Fitting a small helical binder to a retroviral aspartyl protease

How do you grip a surface that asks for several kinds of chemistry at once? This site, on a retroviral aspartyl protease from a Dehalococcoidia bacterium, combines nonpolar side chains on strands, a loop of small residues, and scattered polar and acidic groups. A binder has to cover the greasy parts while finding partners for any polar groups it takes away from water. Every structure and every effect on binding described here is computed, and none is measured.

The target sequence is: MRALEIQVRVRNPLGGDYEKATMTVDTGASYSKLPSSLLEKLGIEREPQPYPVVLADDRVEEYSIGQASFEIAGPARTSPVLFGEEGIALLGATSLQALGLIPDTQNHELVDAKLLMVGMRSADNSATGYPL

Our starting minibinder, 90 residues long, is: SEEEEEKRLQRYLFWVYDLLLNVIRAKRAGNKRQAKHHRKQLEVFLEYYFPKEDAERLMELFDELIEKAEDMSQDEINEKYEEIVEEVLN

Backbone model:
Amino acid sequence: MRALEIQVRVRNPLGGDYEKATMTVDTGASYSKLPSSLLEKLGIEREPQPYPVVLADDRVEEYSIGQASFEIAGPARTSPVLFGEEGIALLGATSLQALGLIPDTQNHELVDAKLLMVGMRSADNSATGYPL
Amino acid sequence: SEEEEEKRLQRYLFWVYDLLLNVIRAKRAGNKRQAKHHRKQLEVFLEYYFPKEDAERLMELFDELIEKAEDMSQDEINEKYEEIVEEVLN
Repeated sequence: MRALEIQVRVRNPLGGDYEKATMTVDTGASYSKLPSSLLEKLGIEREPQPYPVVLADDRVEEYSIGQASFEIAGPARTSPVLFGEEGIALLGATSLQALGLIPDTQNHELVDAKLLMVGMRSADNSATGYPL
Repeated sequence: SEEEEEKRLQRYLFWVYDLLLNVIRAKRAGNKRQAKHHRKQLEVFLEYYFPKEDAERLMELFDELIEKAEDMSQDEINEKYEEIVEEVLN
């Protein structure tokens, strides 16, 4: 299965112009990760507390974390972002949730979770429990 | 200071909440491998910033919540999360 890549507009939540990033969708990553140089260019500040990440080999590595505004096709939403290595851009689970998007693995795209849920409800079951 | 410690705790609890929701969402999506990975991240984070006994108790109660969350609304999950945090940390 091929990785899903998406063009994302990234901004400082406090204002300014966006930068474009091609990000790999990774629902296994708790938070998004972008190159430190890009986040610094946007003026995004590191929070004082580090964020411990469990790596694939079960080692724990500390990353700086900040807040970025992410925009794909709908309204921009702010969510946490890790200051990462150059050449790595991951769109993680928390950013996807903030944007209201879920991957559609059949069609190799991101879809609006709200529209998908509406299409799945029956007319008689309009008010109750649907996942998001 | 006490005010700075409270702000730091609230920051940690914001991250714990995000991690908990990622476990629940991965489980609802049927992705058992990712649910296990997100749970490991949650467990490690708790052990990193909280006393061992609190981290273990929190993880025990979060596991119970994760198992029940399939049948819960987001509001119910939020209320239960707040109950768990208050019970263990107060």

The binder meets the target with two helices. The first runs past target E47, Q49, Y31 and T94. The second reaches from the target's T27 to S30 loop along the strand that carries Y51 to V54. Each candidate is made from the best design so far, the incumbent, and compared with it.

We begin with Q to H at position 34 and Q to V at position 41, a candidate predicted to bind worse. Both sit on the second helix. Binder Q34 hydrogen-bonds to target T27, whereas histidine finds no steady contact. Binder Q41 hydrogen-bonds to the backbone of target P52 and V54, whereas valine only rests against V54. The binder adopts a different pose, plausibly because it loses these polar anchors, though we cannot divide the blame.

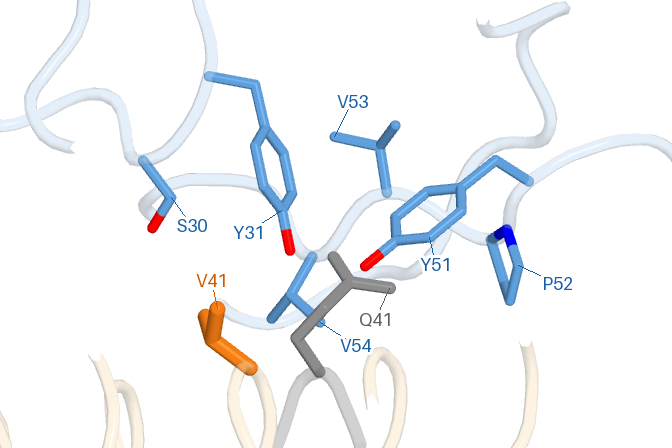
Q to V at position 41 near target P52, V53 and V54, with the old side chain gray, the new one orange and target residues blue. Each close-up shows one of several predicted models, with close polar atoms joined by dashes; the text follows the consensus of the predictions, so the two can differ.

On the first helix, R to Q at position 11 with D to T at position 18 scores below the incumbent. Neutral glutamine gives up the arginine's salt bridge to target E47. Threonine drops the aspartate's hydrogen bond to target Y31 and touches T94 instead. The pose shifts, and either loss could be responsible.

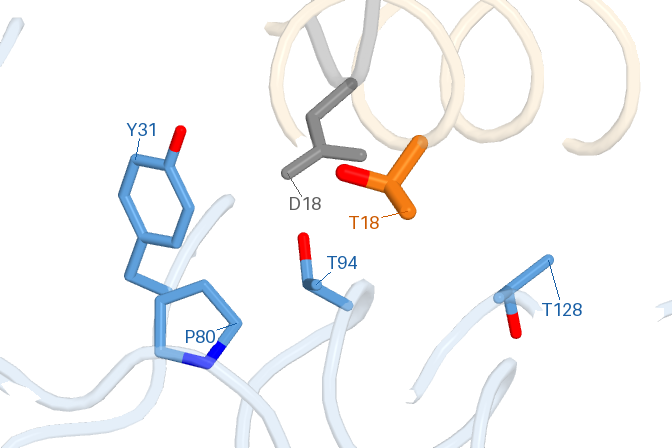
D to T at position 18, with target Y31, P80 and T94.

F to Y at position 45, on the second helix, is computed to be unfavorable. The phenylalanine lies against target Y51 and P52, but tyrosine keeps only Y51. The binder moves, and its R8, Y12 and W15 all leave target Q49. The added hydroxyl seems a poor fit for this patch.

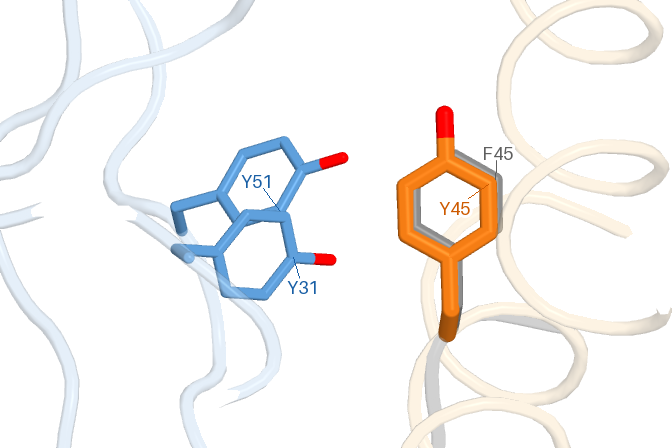
F to Y at position 45 beside target Y31 and Y51, with the old binder laid onto the new pose.

Pairing N to Y at position 22 with Y to Q at position 48 is predicted to destabilize the complex severely. In the incumbent, binder N22 hydrogen-bonds to target T94, while binder Y48 covers target P52 and hydrogen-bonds to E62. The candidate cannot be placed on the target with confidence, so we have no new contacts to interpret.

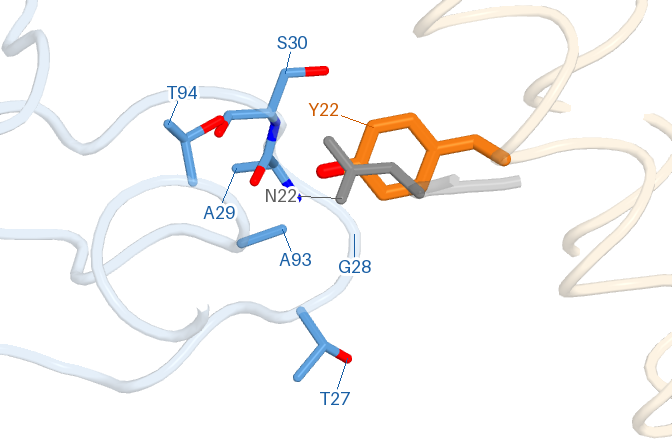
N to Y at position 22, with target S30, A93 and T94.

W to P at position 15 scores about level with the incumbent, which stays in place. The tryptophan spreads over target Y31, Q49, Y51 and I65, while proline only grazes Y31 and ordinarily strains a helix. The pose shifts and binder H37 and Q41 settle against target V54, but the contacts do not really explain so mild a result.

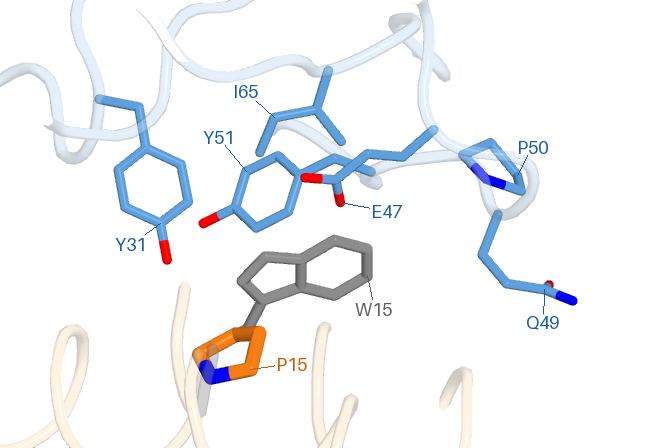
W to P at position 15, with target Y31, Q49, Y51 and I65.

With Y to F at position 48, the design is predicted to bind worse. The ring still lies against target P52 and E62, but the hydrogen bond to E62 is gone. Since only the hydroxyl is removed, this is fairly direct evidence that the bond is useful.

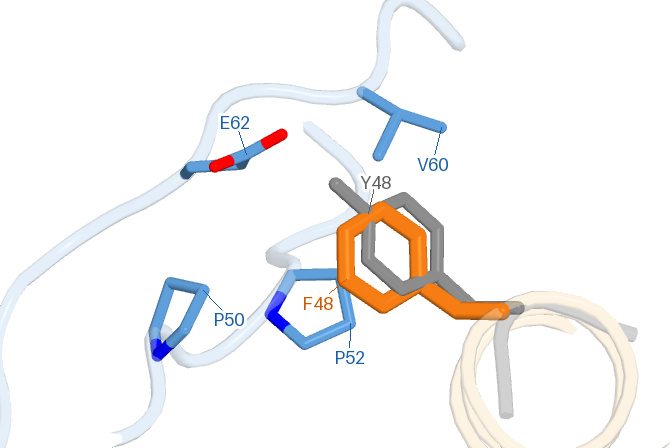
Y to F at position 48, with target P52 and E62.

Y to W at position 48 also scores below the incumbent. Tryptophan covers the same target residues, and although it carries a donor, it makes no hydrogen bond to E62. The pose shifts, and binder W15 loses target Y31. A larger ring apparently cannot substitute for a well-placed hydroxyl.

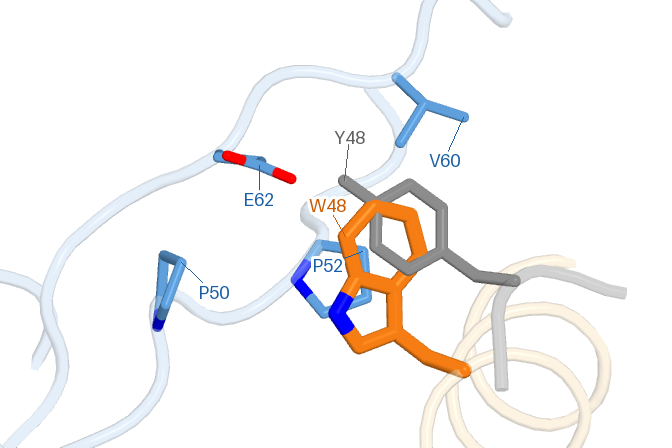
Y to W at position 48, with target P50, P52 and E62.

Now take R to N at position 8 with H to F at position 38, a candidate predicted to bind far better. On the first helix, asparagine hydrogen-bonds to target Q49, which arginine merely leans on. On the second, histidine's hydrogen bonds to target S30 and the T27 backbone give way to a phenyl ring lying across G28, A29 and S30. Such small residues may leave room for a flat ring to get close. Meanwhile binder N22 and Q34 take over hydrogen bonding to S30 and the T27 backbone, respectively, and binder F14 reaches target P80. Neither mutation can claim the credit alone, and both go forward in the new incumbent.

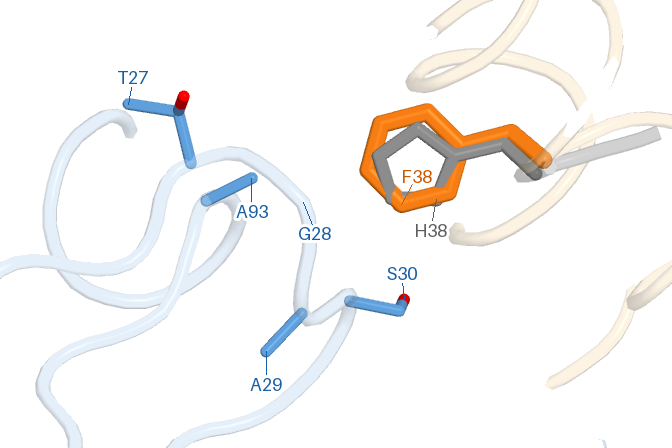
H to F at position 38, with target T27, G28, A29 and S30.

W to V at position 15, together with Q to F at position 74, is computed to be strongly unfavorable. Valine keeps target Y31 and Y51 but not Q49 or I65, and binder N8 loses its bond to Q49. Position 74, on the fourth helix, has no steady target contact before or after. Lost packing is a tempting explanation, but proline loses more at little cost in the earlier design, so the cause remains open.

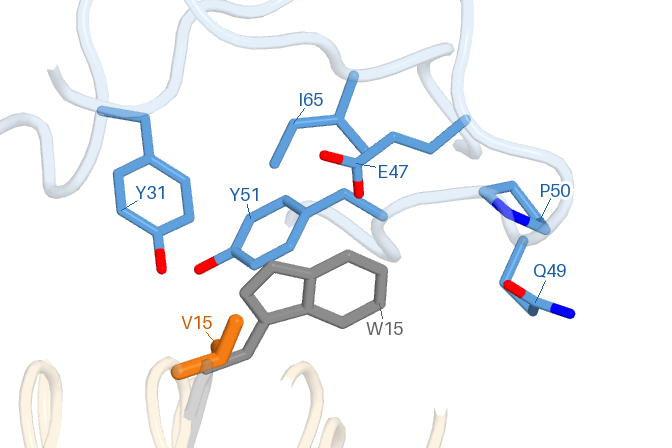
W to V at position 15, with target Y31, Q49, Y51 and I65.

Y to L at position 49 scores far below the incumbent. The binder's tyrosine rests on target Q49 and hydrogen-bonds to the backbone of P50. Leucine has neither ring nor hydroxyl, and no reliable pose emerges, suggesting that the tyrosine helps to locate the second helix.

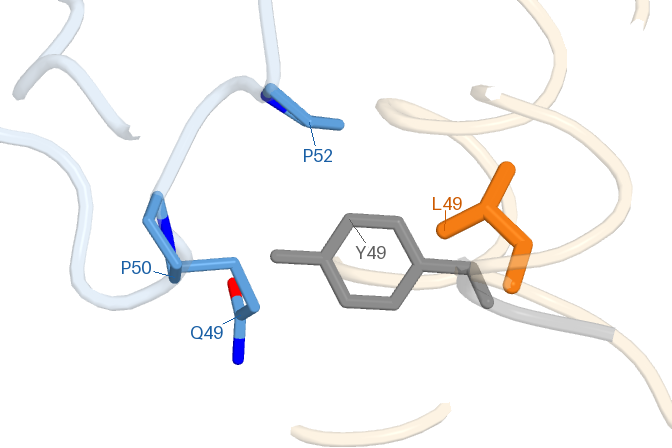
Y to L at position 49 near target Q49, P50 and P52, with the variant laid onto the earlier design's pose.

F to Y at position 45, tried on this incumbent, is predicted to destabilize the complex. This time tyrosine retains both target Y51 and P52, yet the pose moves again, breaking the salt bridge from binder R11 to target E47. The cost appears to be paid elsewhere in the interface.

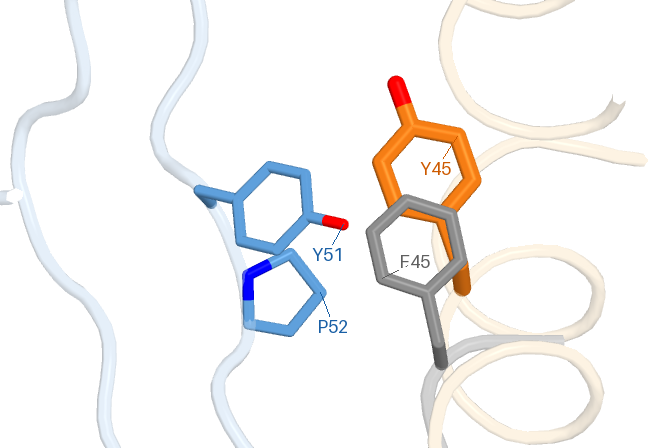
F to Y at position 45, with target Y51 and P52.

For D to L at position 18, the prediction is much worse binding. Like threonine, leucine forfeits the hydrogen bond to target Y31 and touches T94. The pose shifts, and binder W15 also leaves Y31. With this mutation standing alone, we can more safely infer that the aspartate holds the first helix in register.

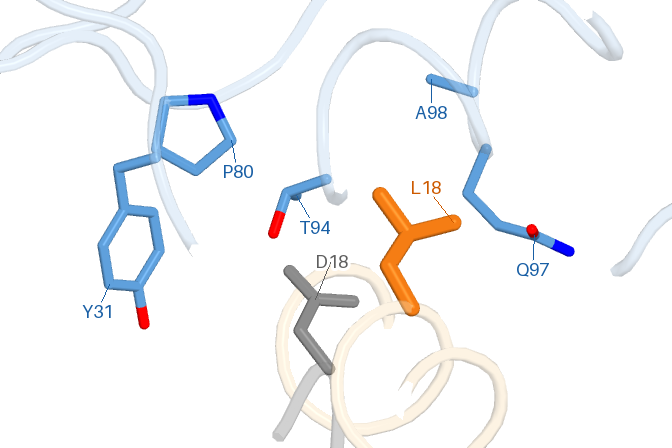
D to L at position 18, with target Y31 and T94.

F to D at position 45 is computed to be highly unfavorable. Aspartate gains a hydrogen bond to target Y51 but loses P52, and as the binder shifts, its N8 and F14 lose target Q49 and P80. The new bond probably cannot repay the cost of putting a charge against this largely nonpolar patch.

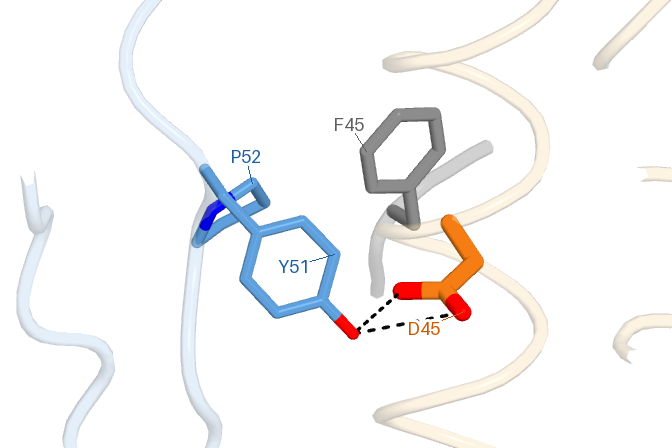
F to D at position 45, with target Y51 and P52.

Combining Y to L at position 12 with F to S at position 38 gives a candidate that scores far below the incumbent. Leucine lets go of target Q49, and serine only brushes G28 where phenylalanine spans G28 to S30. This fits a need for broad cover on the loop, although two rings disappear together.

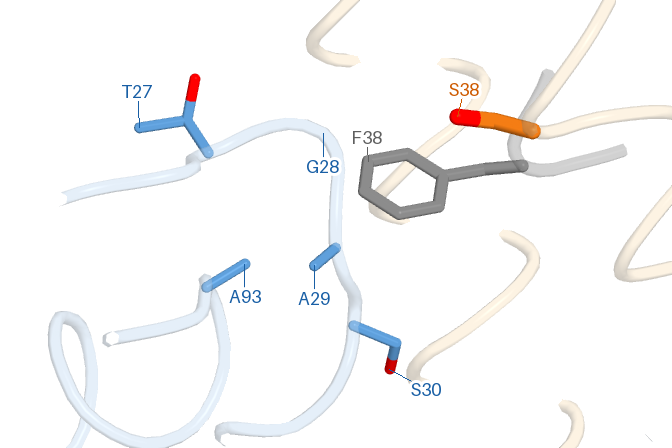
F to S at position 38, with target G28, A29 and S30.

F to V at position 45 is predicted to stabilize the complex, and this candidate becomes the incumbent. Valine keeps both target Y51 and P52. Around it, binder Q41 gains contact with target V53, V44 with P52, and R25 hydrogen-bonds to Q97. A compact nonpolar group may let the helix settle against the strand, without the polar burden of tyrosine or aspartate.

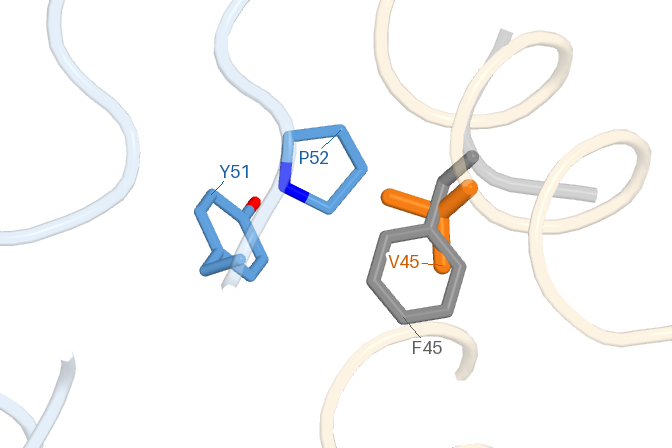
F to V at position 45, with target Y51 and P52.

Y to F at position 48, now with Q to E at position 74, is predicted to bind worse. Phenylalanine adds contact with target P50 but again lacks the hydrogen bond to E62. Glutamate touches target L132, where glutamine has no steady partner, while binder N8 and R11 lose their bonds to target Q49. The result agrees with the earlier removal of this hydroxyl, though either mutation could contribute.

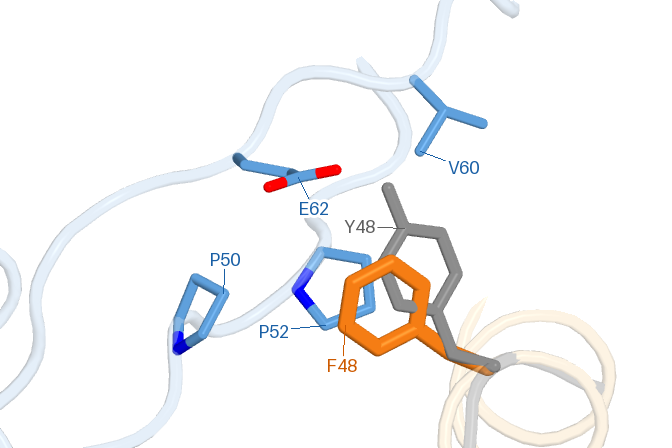
Y to F at position 48, with target P50, P52 and E62.

The best design overall therefore carries R to N at position 8, H to F at position 38 and F to V at position 45. It is predicted to bind far better than the start, with a confidently modelled interface.

Its sequence is: SEEEEEKNLQRYLFWVYDLLLNVIRAKRAGNKRQAKHFRKQLEVVLEYYFPKEDAERLMELFDELIEKAEDMSQDEINEKYEEIVEEVLN

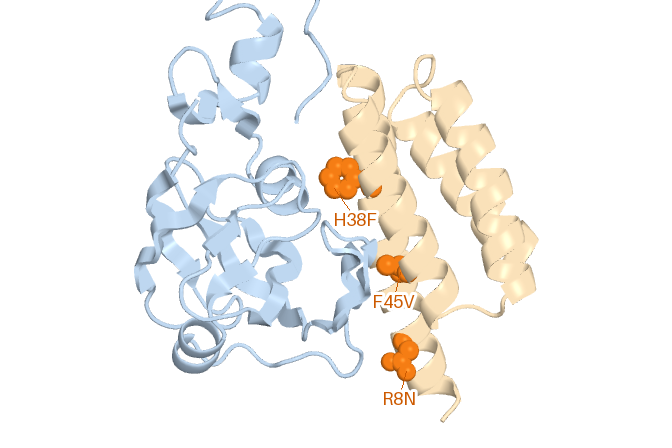
The final complex, with the target pale blue, the binder pale orange and the side chains that differ from the start as orange spheres.

So what does this target want? The predictions favor polar anchors arranged around well-fitted nonpolar contacts. The clearest anchors are binder D18 to target Y31, binder Y48 to target E62, and binder Y49 to the target's P50 backbone. Position 45 favors a small nonpolar side chain against target Y51 and P52. Paired mutations give more tentative support for an aromatic ring at 38 over the target's small-residue loop, asparagine at 8 for target Q49, arginine at 11 for target E47, and glutamines at 34 and 41 for the target's T27 and strand backbone. Binder W15 makes broad contact, but its importance is unsettled. The predictions argue against a hydroxyl or negative charge at 45, and against trading the hydrogen bonds at 18, 48 and 49 for packing alone.